# Substitutions in a nanobody against a DUF7793 protein

A glutamine on a helix of the target, a DUF7793 domain-containing protein from Bacteroidota, sits where CDR1 and CDR2 of the starting nanobody meet. All structures and binding effects here are inferred by computation, not observed.

Target sequence: MNIPESAHNLTCYFTWMGEDGIARTKVKKGSEVKLEHAQENSVVVNSFYTSTKFPLLIDARGIKSMEREARAFFTANGRNTNTLAFGIIIDSSVSKVVGNFFLGINKPVVPTKLFSNEEQAIEWLNKFKAT

Starting binder: EVQLLESGGGLVQPGGSLRLSCAASGFTFRIYIMSWVRQAPGKGPEWVSGIIGSGKLKYYADSVKGRFTISRDNSKNTLYLQMNSLRAEDTAVYYCARTLDLNPLGGVDYDYRGQGTLVTVSS

Backbone model:
């Protein structure tokens, strides 16, 4: 994943709006994501909204951990209301705790799908771009 | 039941200060982004300021930057707004809002707000 110089450099993430209209969050390798980090990122993602909602691509490869309240924020209590869908990239580098969390999302607030590669995630997310 | 009760409004001269409080109950306060929203007579709601659950990150509308300070005390379930250098255009009803979605450039989406507290800035 190619991170532009204009990306927001947050505590646990790089976050930017892609030229293709897909917002992106890249988790920094080894990050221990807490509630405050999830809330920080949600404000940045929402700042990209002007008049059109957009899909979000999340590259979670290399994440070390995600605390319970951050997980709850992601699924139920603190959704990003300006996103149309979540495409999540994970692989064998994520911990079993994090992998089990993403695999266990039962009733996501928006369409949510896991991918092992960026190209498939982008292809799927393009289906949700507002036309 | 979610309850938000604002207090601390009143009449103040231009250049004066007020501190607003919002007592929260019925939910786990510390995990929610909170905002202040105001509504001046004859105008639509205007987002004023927001703060993340931990209190470490704070956001302000351009119209109040440098004059207003948002804070929270999670041990007392209370949100605050310190308003300094008040101006006539700050006259409004101020609401405490439990925030679902905060866009510093485009407004706030919330699921609960209080009844509000009136701030009048008048010479």
């Amino acid at each position: 994943m190619n991170i532009p110089e204009s990306a927001h450099n947050l505590t646990c993430y790089f976050t930017w709006m892609g030229e293709d209209g897909i917002a992106r969050t890249k988790v920094k390798k080894g990050s221990e994501v807490k509630l405050e980090h999830a809330q920080e990122n949600s404000v940045v993602v929402n700042s990209f909204y002007t008049s059109t909602k957009f899909p979000l691509l999340i590259d979670a490869r290399g994440i070390k951990s995600m605390e319970r309240e951050a997980r709850a924020f992601f699924t139920a209590n603190g959704r990003n209301t300006n996103t149309l869908a979540f495409g999540i990239i994970i692989d064998s580098s994520v911990s079993k705790v994090v992998g089990n969390f993403f695999l266990g999302i039962n009733k996501p607030v928006v369409p949510t799908k896991l991918f092992s590669n960026e190209e498939q995630a982008i292809e799927w997310l393009n289906k949700f771009k507002a036309t | 039941e979610v309850q938000l009760l604002e207090s601390g409004g009143g009449l103040v001269q231009p250049g004066g200060s007020l501190r607003l409080s919002c007592a929260a109950s019925g939910f786990t306060f510390r995990i929610y982004i909170m905002s202040w929203v105001r509504q001046a007579p004859g105008k639509g709601p205007e987002w004023v300021s927001g703060i993340i659950g931990s209190g470490k990150l704070k956001y302000y509308a351009d119209s109040v930057k440098g004059r207003f300070t948002i804070s929270r005390d999670n041990s007392k379930n209370t949100l605050y707004l310190q308003m300094n250098s008040l101006r006539a255009e700050d006259t409004a009803v101020y609401y405490c809002a439990r925030t679902l979605d905060l866009n510093p450039l485009g407004g706030v989406d919330y699921d609960y707000r209080g009844q509000g507290t009136l701030v009048t800035v008048s010479s």

That glutamine is target Q39. Numbering runs sequentially along each chain, without an antibody scheme. Each trial makes substitutions in the reference, the best binder so far.

## Trial 1: R30->K/I31->S/N103->L

Problem: Does R30->K/I31->S/N103->L strengthen, weaken or preserve binding?

Solution: It weakens it greatly, by this estimate. In the reference, R30 forms a salt bridge with target E69, I31 rests on target L35, and N103 hydrogen-bonds to the target backbone at N46 and Y49. Leucine's side chain cannot make such bonds, but the variant has no reliable placement and no substitution is isolated.

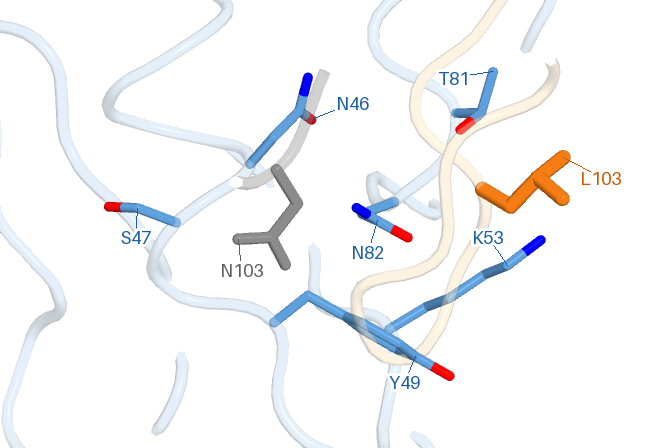
N103->L overlaid on the reference pose near target N46 and Y49, with the old side chain gray, the new one orange and target residues blue. Dashes in these pictures mark polar contacts in a single prediction; some don't hold up in repeat predictions, and the text doesn't count them.

## Trial 2: Y59->H

Problem: Does Y59->H improve binding?

Solution: No, predicted binding is far worse. Y59 in CDR2 lies against target V43, and with histidine the binder's position becomes uncertain. The smaller, more polar ring may cover the valine poorly.

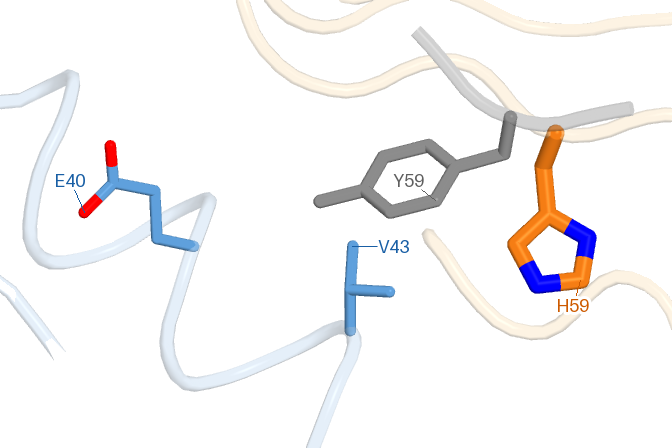
Y59->H beside target E40 and V43.

## Trial 3: N103->R

Problem: Does N103->R make a better or a worse binder?

Solution: A far worse binder, as modelled. The short amide of binder N103 bonds to the target backbone, whereas arginine yields no dependable complex. It is probably too long for that close approach.

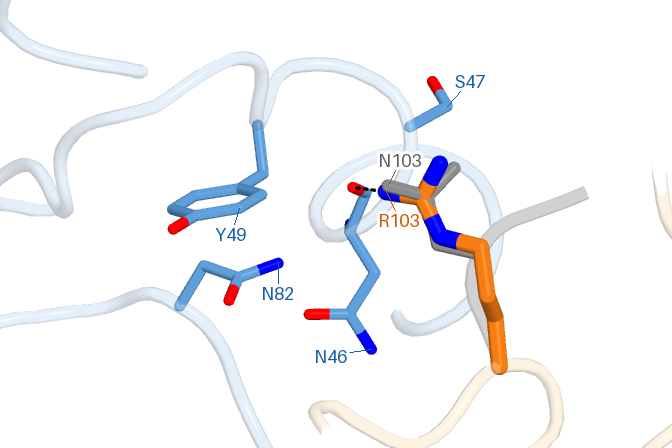
N103->R near target N46, S47 and Y49.

## Trial 4: L105->E

Problem: Does L105->E leave binding better or worse than in the reference?

Solution: Better, by prediction, and it is carried forward. L105 in CDR3 only grazes target S47. Glutamate finds no steady partner, and binder N103 loses its bond to target Y49, so the contacts do not explain the gain. A polar residue may simply suit this edge position.

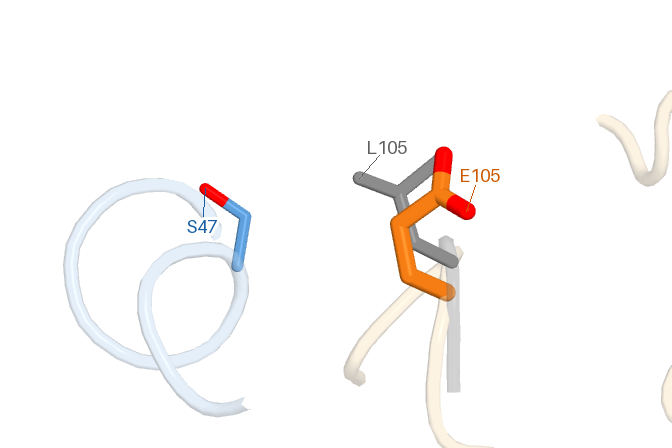
L105->E beside target S47.

## Trial 5: Y59->D/L100->H/D101->P

Problem: The budget covers only variants that improve binding. Does Y59->D/L100->H/D101->P qualify?

Solution: It doesn't; predicted binding falls sharply. In the reference, Y59 covers target V43, L100 brushes target R79, and D101 hydrogen-bonds to target N46 and the backbone of T81. The variant cannot be placed reliably. Losing the ring or constraining CDR3 with proline could each contribute.

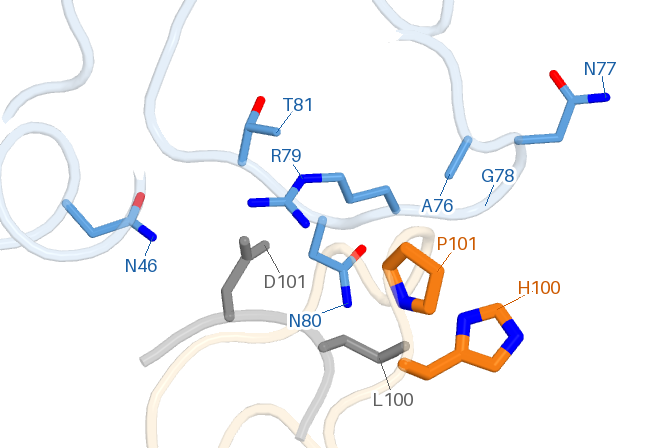
L100->H/D101->P overlaid on the reference pose near target N46, R79, N80 and T81.

## Trial 6: Y59->M/N103->H/D109->T

Problem: How does Y59->M/N103->H/D109->T affect recognition of the target?

Solution: Predicted recognition suffers badly. Binder Y59 and N103 normally meet target V43 and N46, while binder D109 hydrogen-bonds to target N80. No clear binding mode survives their replacement. Earlier trials make positions 59 and 103 suspects, though the effects cannot be separated.

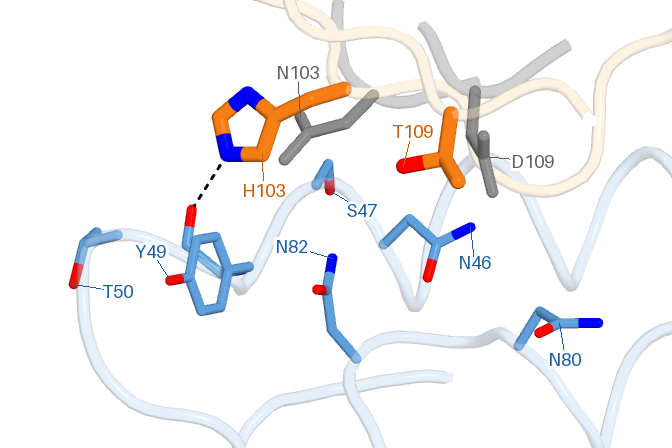
N103->H/D109->T near target N46, Y49 and N80.

## Trial 7: I33->F

Problem: What is your best estimate: does I33->F strengthen, weaken or preserve binding?

Solution: It weakens it severely, by this estimate. I33 in CDR1 fits against target Q39, and phenylalanine leaves the complex unresolved. A rigid ring may need more room than this spot offers.

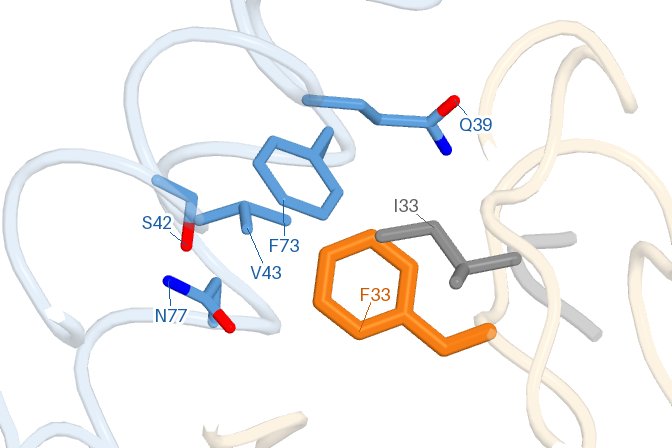
I33->F near target Q39, S42 and F73.

## Trial 8: D101->N

Problem: Does D101->N improve binding?

Solution: Yes, it is predicted to, and N101 joins E105 in the reference. The aspartate hydrogen-bonds to target N46 and the backbone of T81. Asparagine instead leans on target N46 and bonds to the backbone of N80. Keeping the shape while dropping the charge plausibly makes it cheaper to shed water among these neutral polar groups.

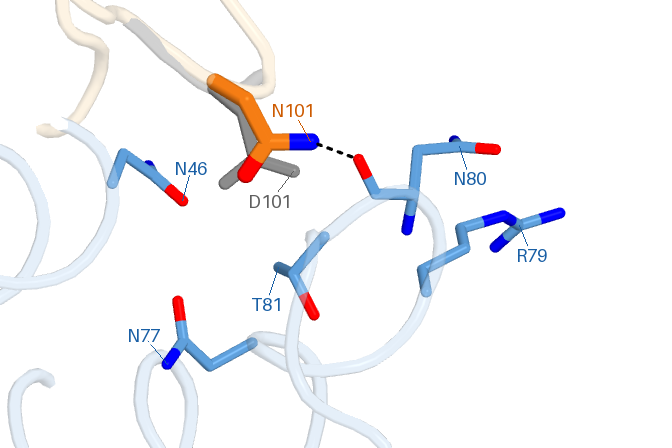
D101->N among target N46, N80 and T81.

## Trial 9: L102->W

Problem: Does L102->W turn this into a better or a worse binder?

Solution: A much worse one, as computed. Tryptophan touches target V43 as leucine does, and binder I33 gains contact with target F73. However, binder N103 loses its hold on target N46, and binder P104 leaves target V43. The bulky ring seems to displace the neighbouring stretch of CDR3.

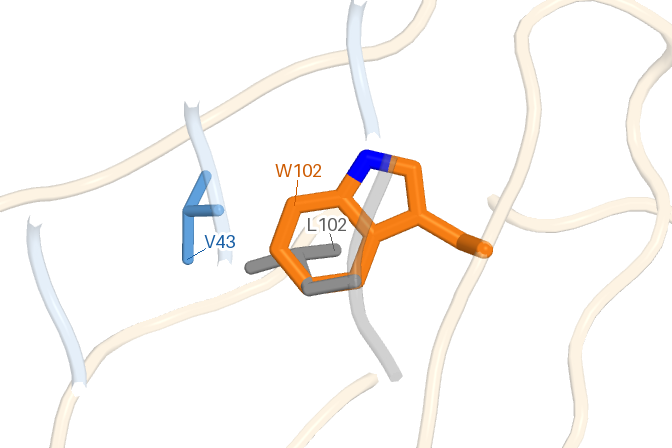
L102->W beside target V43.

## Trial 10: L57->K

Problem: Say whether L57->K leaves binding better or worse than in the reference.

Solution: Neither; predicted binding is about equal, so the reference stands. Both side chains lie against target E40, and lysine adds a salt bridge to it. The cost of taking water from the charges may cancel their attraction.

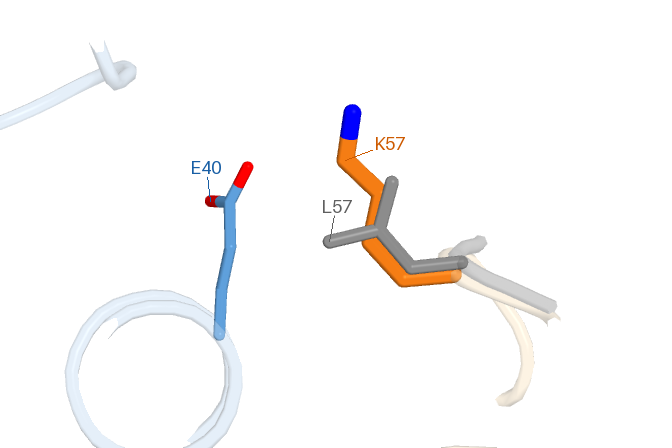
L57->K beside target E40.

## Trial 11: I31->F/I52->L/D109->Y

Problem: If only improved binding earns a place, does I31->F/I52->L/D109->Y qualify?

Solution: It doesn't; computed binding drops steeply. In the reference, I31 meets target L35, I52 meets target E36 and Q39, and D109 now only skims target N80. The variant has no trustworthy placement. Added bulk or altered branching may spoil the fit, but no single cause is established.

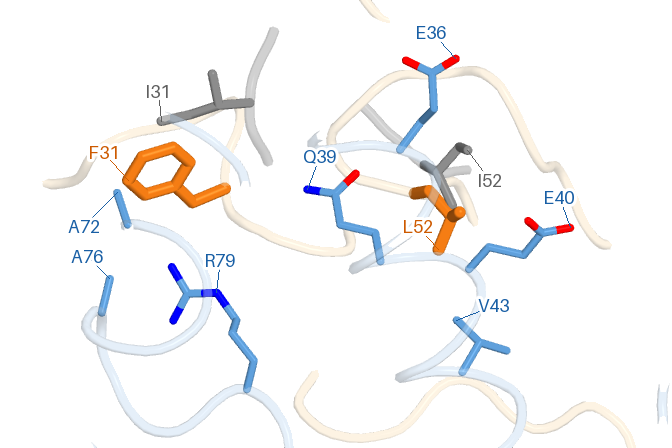
I31->F/I52->L near target E36, Q39 and A72.

## Trial 12: L57->K/K58->T/E105->N

Problem: What does L57->K/K58->T/E105->N do to recognition?

Solution: Predicted recognition improves, and all three substitutions enter the reference. Binder K57 forms a salt bridge with target E40, while position 58 has no steady target contact before or after. Binder N105, unlike the glutamate, hydrogen-bonds to the backbone of target S47. Nearby, the backbone of binder L102 gains a bond to target N46, and binder P104 reaches target S47. Since L57->K alone is neutral, a better-seated CDR3 is a plausible cause, though E105->N is never tested alone.

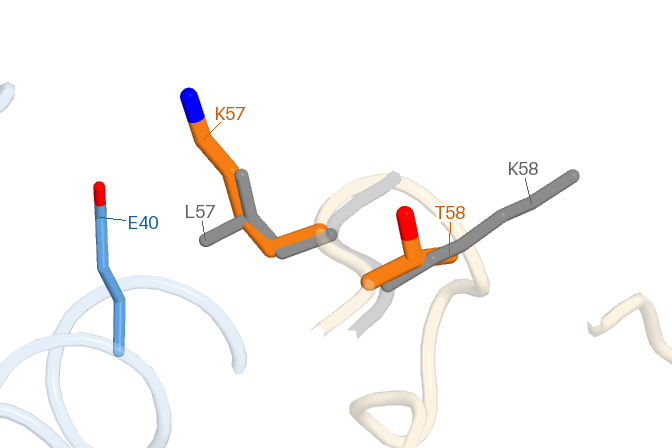
L57->K/K58->T with target E40.

## Trial 13: S54->H

Problem: Would you expect S54->H to strengthen, weaken or preserve binding?

Solution: It weakens it greatly, by this estimate. Serine and histidine both touch target E36, but binder K56 no longer lies against that glutamate. The ring may crowd this CDR2 turn, although so small a contact change hardly explains the size of the loss.

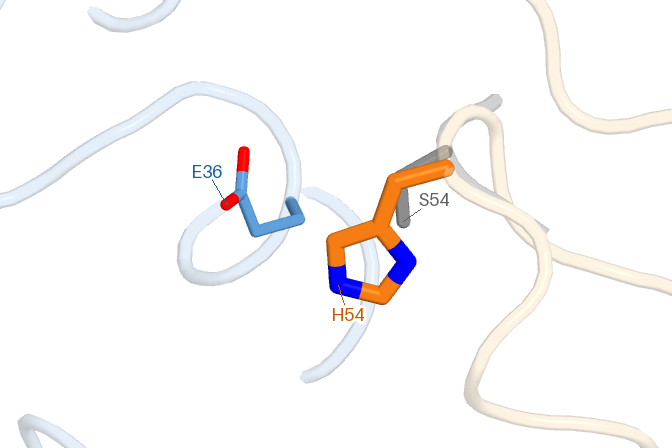
S54->H beside target E36.

## Trial 14: I52->Y

Problem: Does I52->Y improve binding?

Solution: No, modelled binding is far worse. Binder I52 nestles against target E36 and Q39, and no convincing complex emerges with tyrosine. Together with the trial containing I52->L, this suggests a space suited to isoleucine's shape.

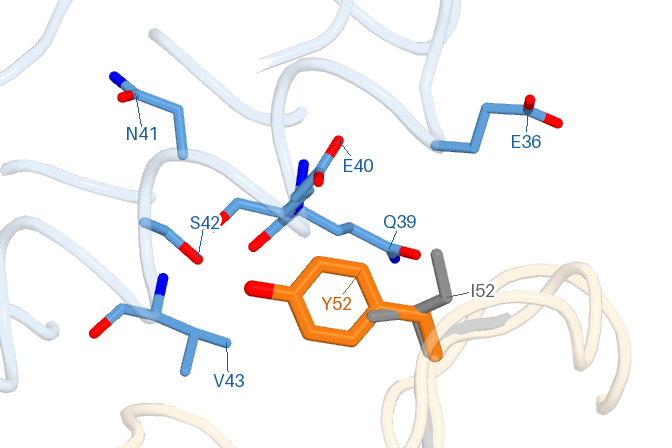
I52->Y overlaid on the reference pose near target E36, Q39 and E40.

## Trial 15: I33->F/K56->R/N101->G

Problem: Is the binder better or worse with I33->F/K56->R/N101->G?

Solution: Far worse, by prediction. In the reference, I33 touches target Q39, K56 forms a salt bridge with target E36, and N101 bonds to the backbone of target N80. The variant's position is uncertain. I33->F is damaging alone and may suffice here, so little follows about the other substitutions.

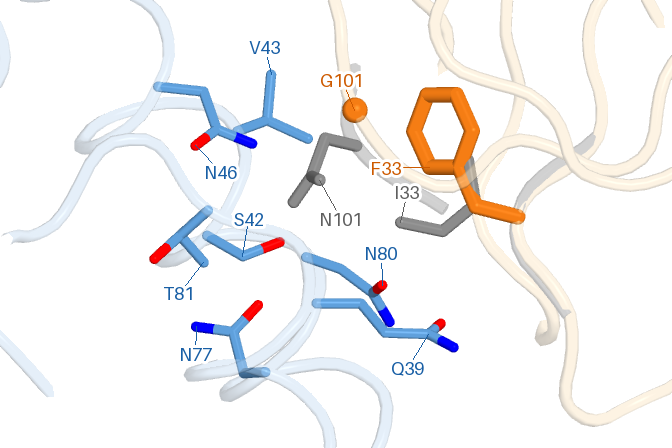
I33->F/N101->G overlaid on the reference pose near target Q39, N46 and N80.

## Trial 16: I31->K/I33->H/N101->T

Problem: Does I31->K/I33->H/N101->T leave binding better or worse than in the reference?

Solution: Much worse, as computed. Binder K31 trades isoleucine's contacts with target L35 and Q39 for a salt bridge to target E69. Binder H33 stays against target Q39 and adds a hydrogen bond to S42, while binder T101 touches target N46 instead of N80. Elsewhere in the binder, R30 and S54 gain backbone bonds to target Q39, I52 shifts from target E36 to E40, and L102 loses its bond to target N46. The new bonds may reflect a shifted, poorer fit, with no one substitution demonstrably responsible.

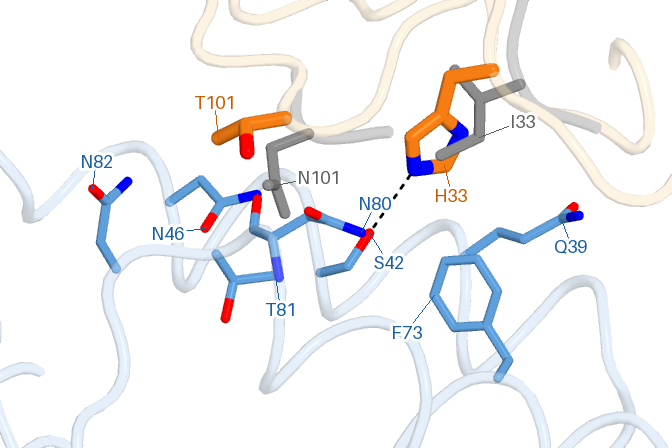
I33->H/N101->T near target Q39, S42, N46 and N80.

## What the target wants

The best design comes from trial 12 and differs from the start by L57->K/K58->T/D101->N/L105->N. It is predicted to bind far better than the start, with a confidently modelled interface.

Final binder: EVQLLESGGGLVQPGGSLRLSCAASGFTFRIYIMSWVRQAPGKGPEWVSGIIGSGKKTYYADSVKGRFTISRDNSKNTLYLQMNSLRAEDTAVYYCARTLNLNPNGGVDYDYRGQGTLVTVSS

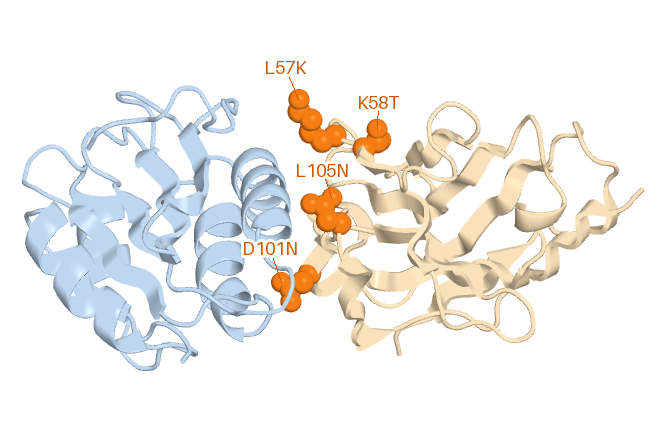
The whole final complex, with the target pale blue, the binder pale orange and side chains that differ from the start as orange spheres.

Around target L35, E36 and Q39, the predictions favor keeping the binder's isoleucines at 31, 33 and 52, with small S54 nearby. At target V43 they favor hydrophobic cover from binder Y59, L102 and P104. Binder R30, K56 and K57 pair with target E69, E36 and E40, although adding the K57 bridge alone brings no predicted gain.

In CDR3, the predictions favor short, neutral amides that bond to the target backbone: N101 to target N80, N103 to target N46 and Y49, and, less certainly, N105 to target S47. They disfavor bulky rings at binder positions 33, 52, 54 and 102, arginine at 103 and histidine at 59. Extra bonds appear to be worth little when the surrounding fit is disturbed.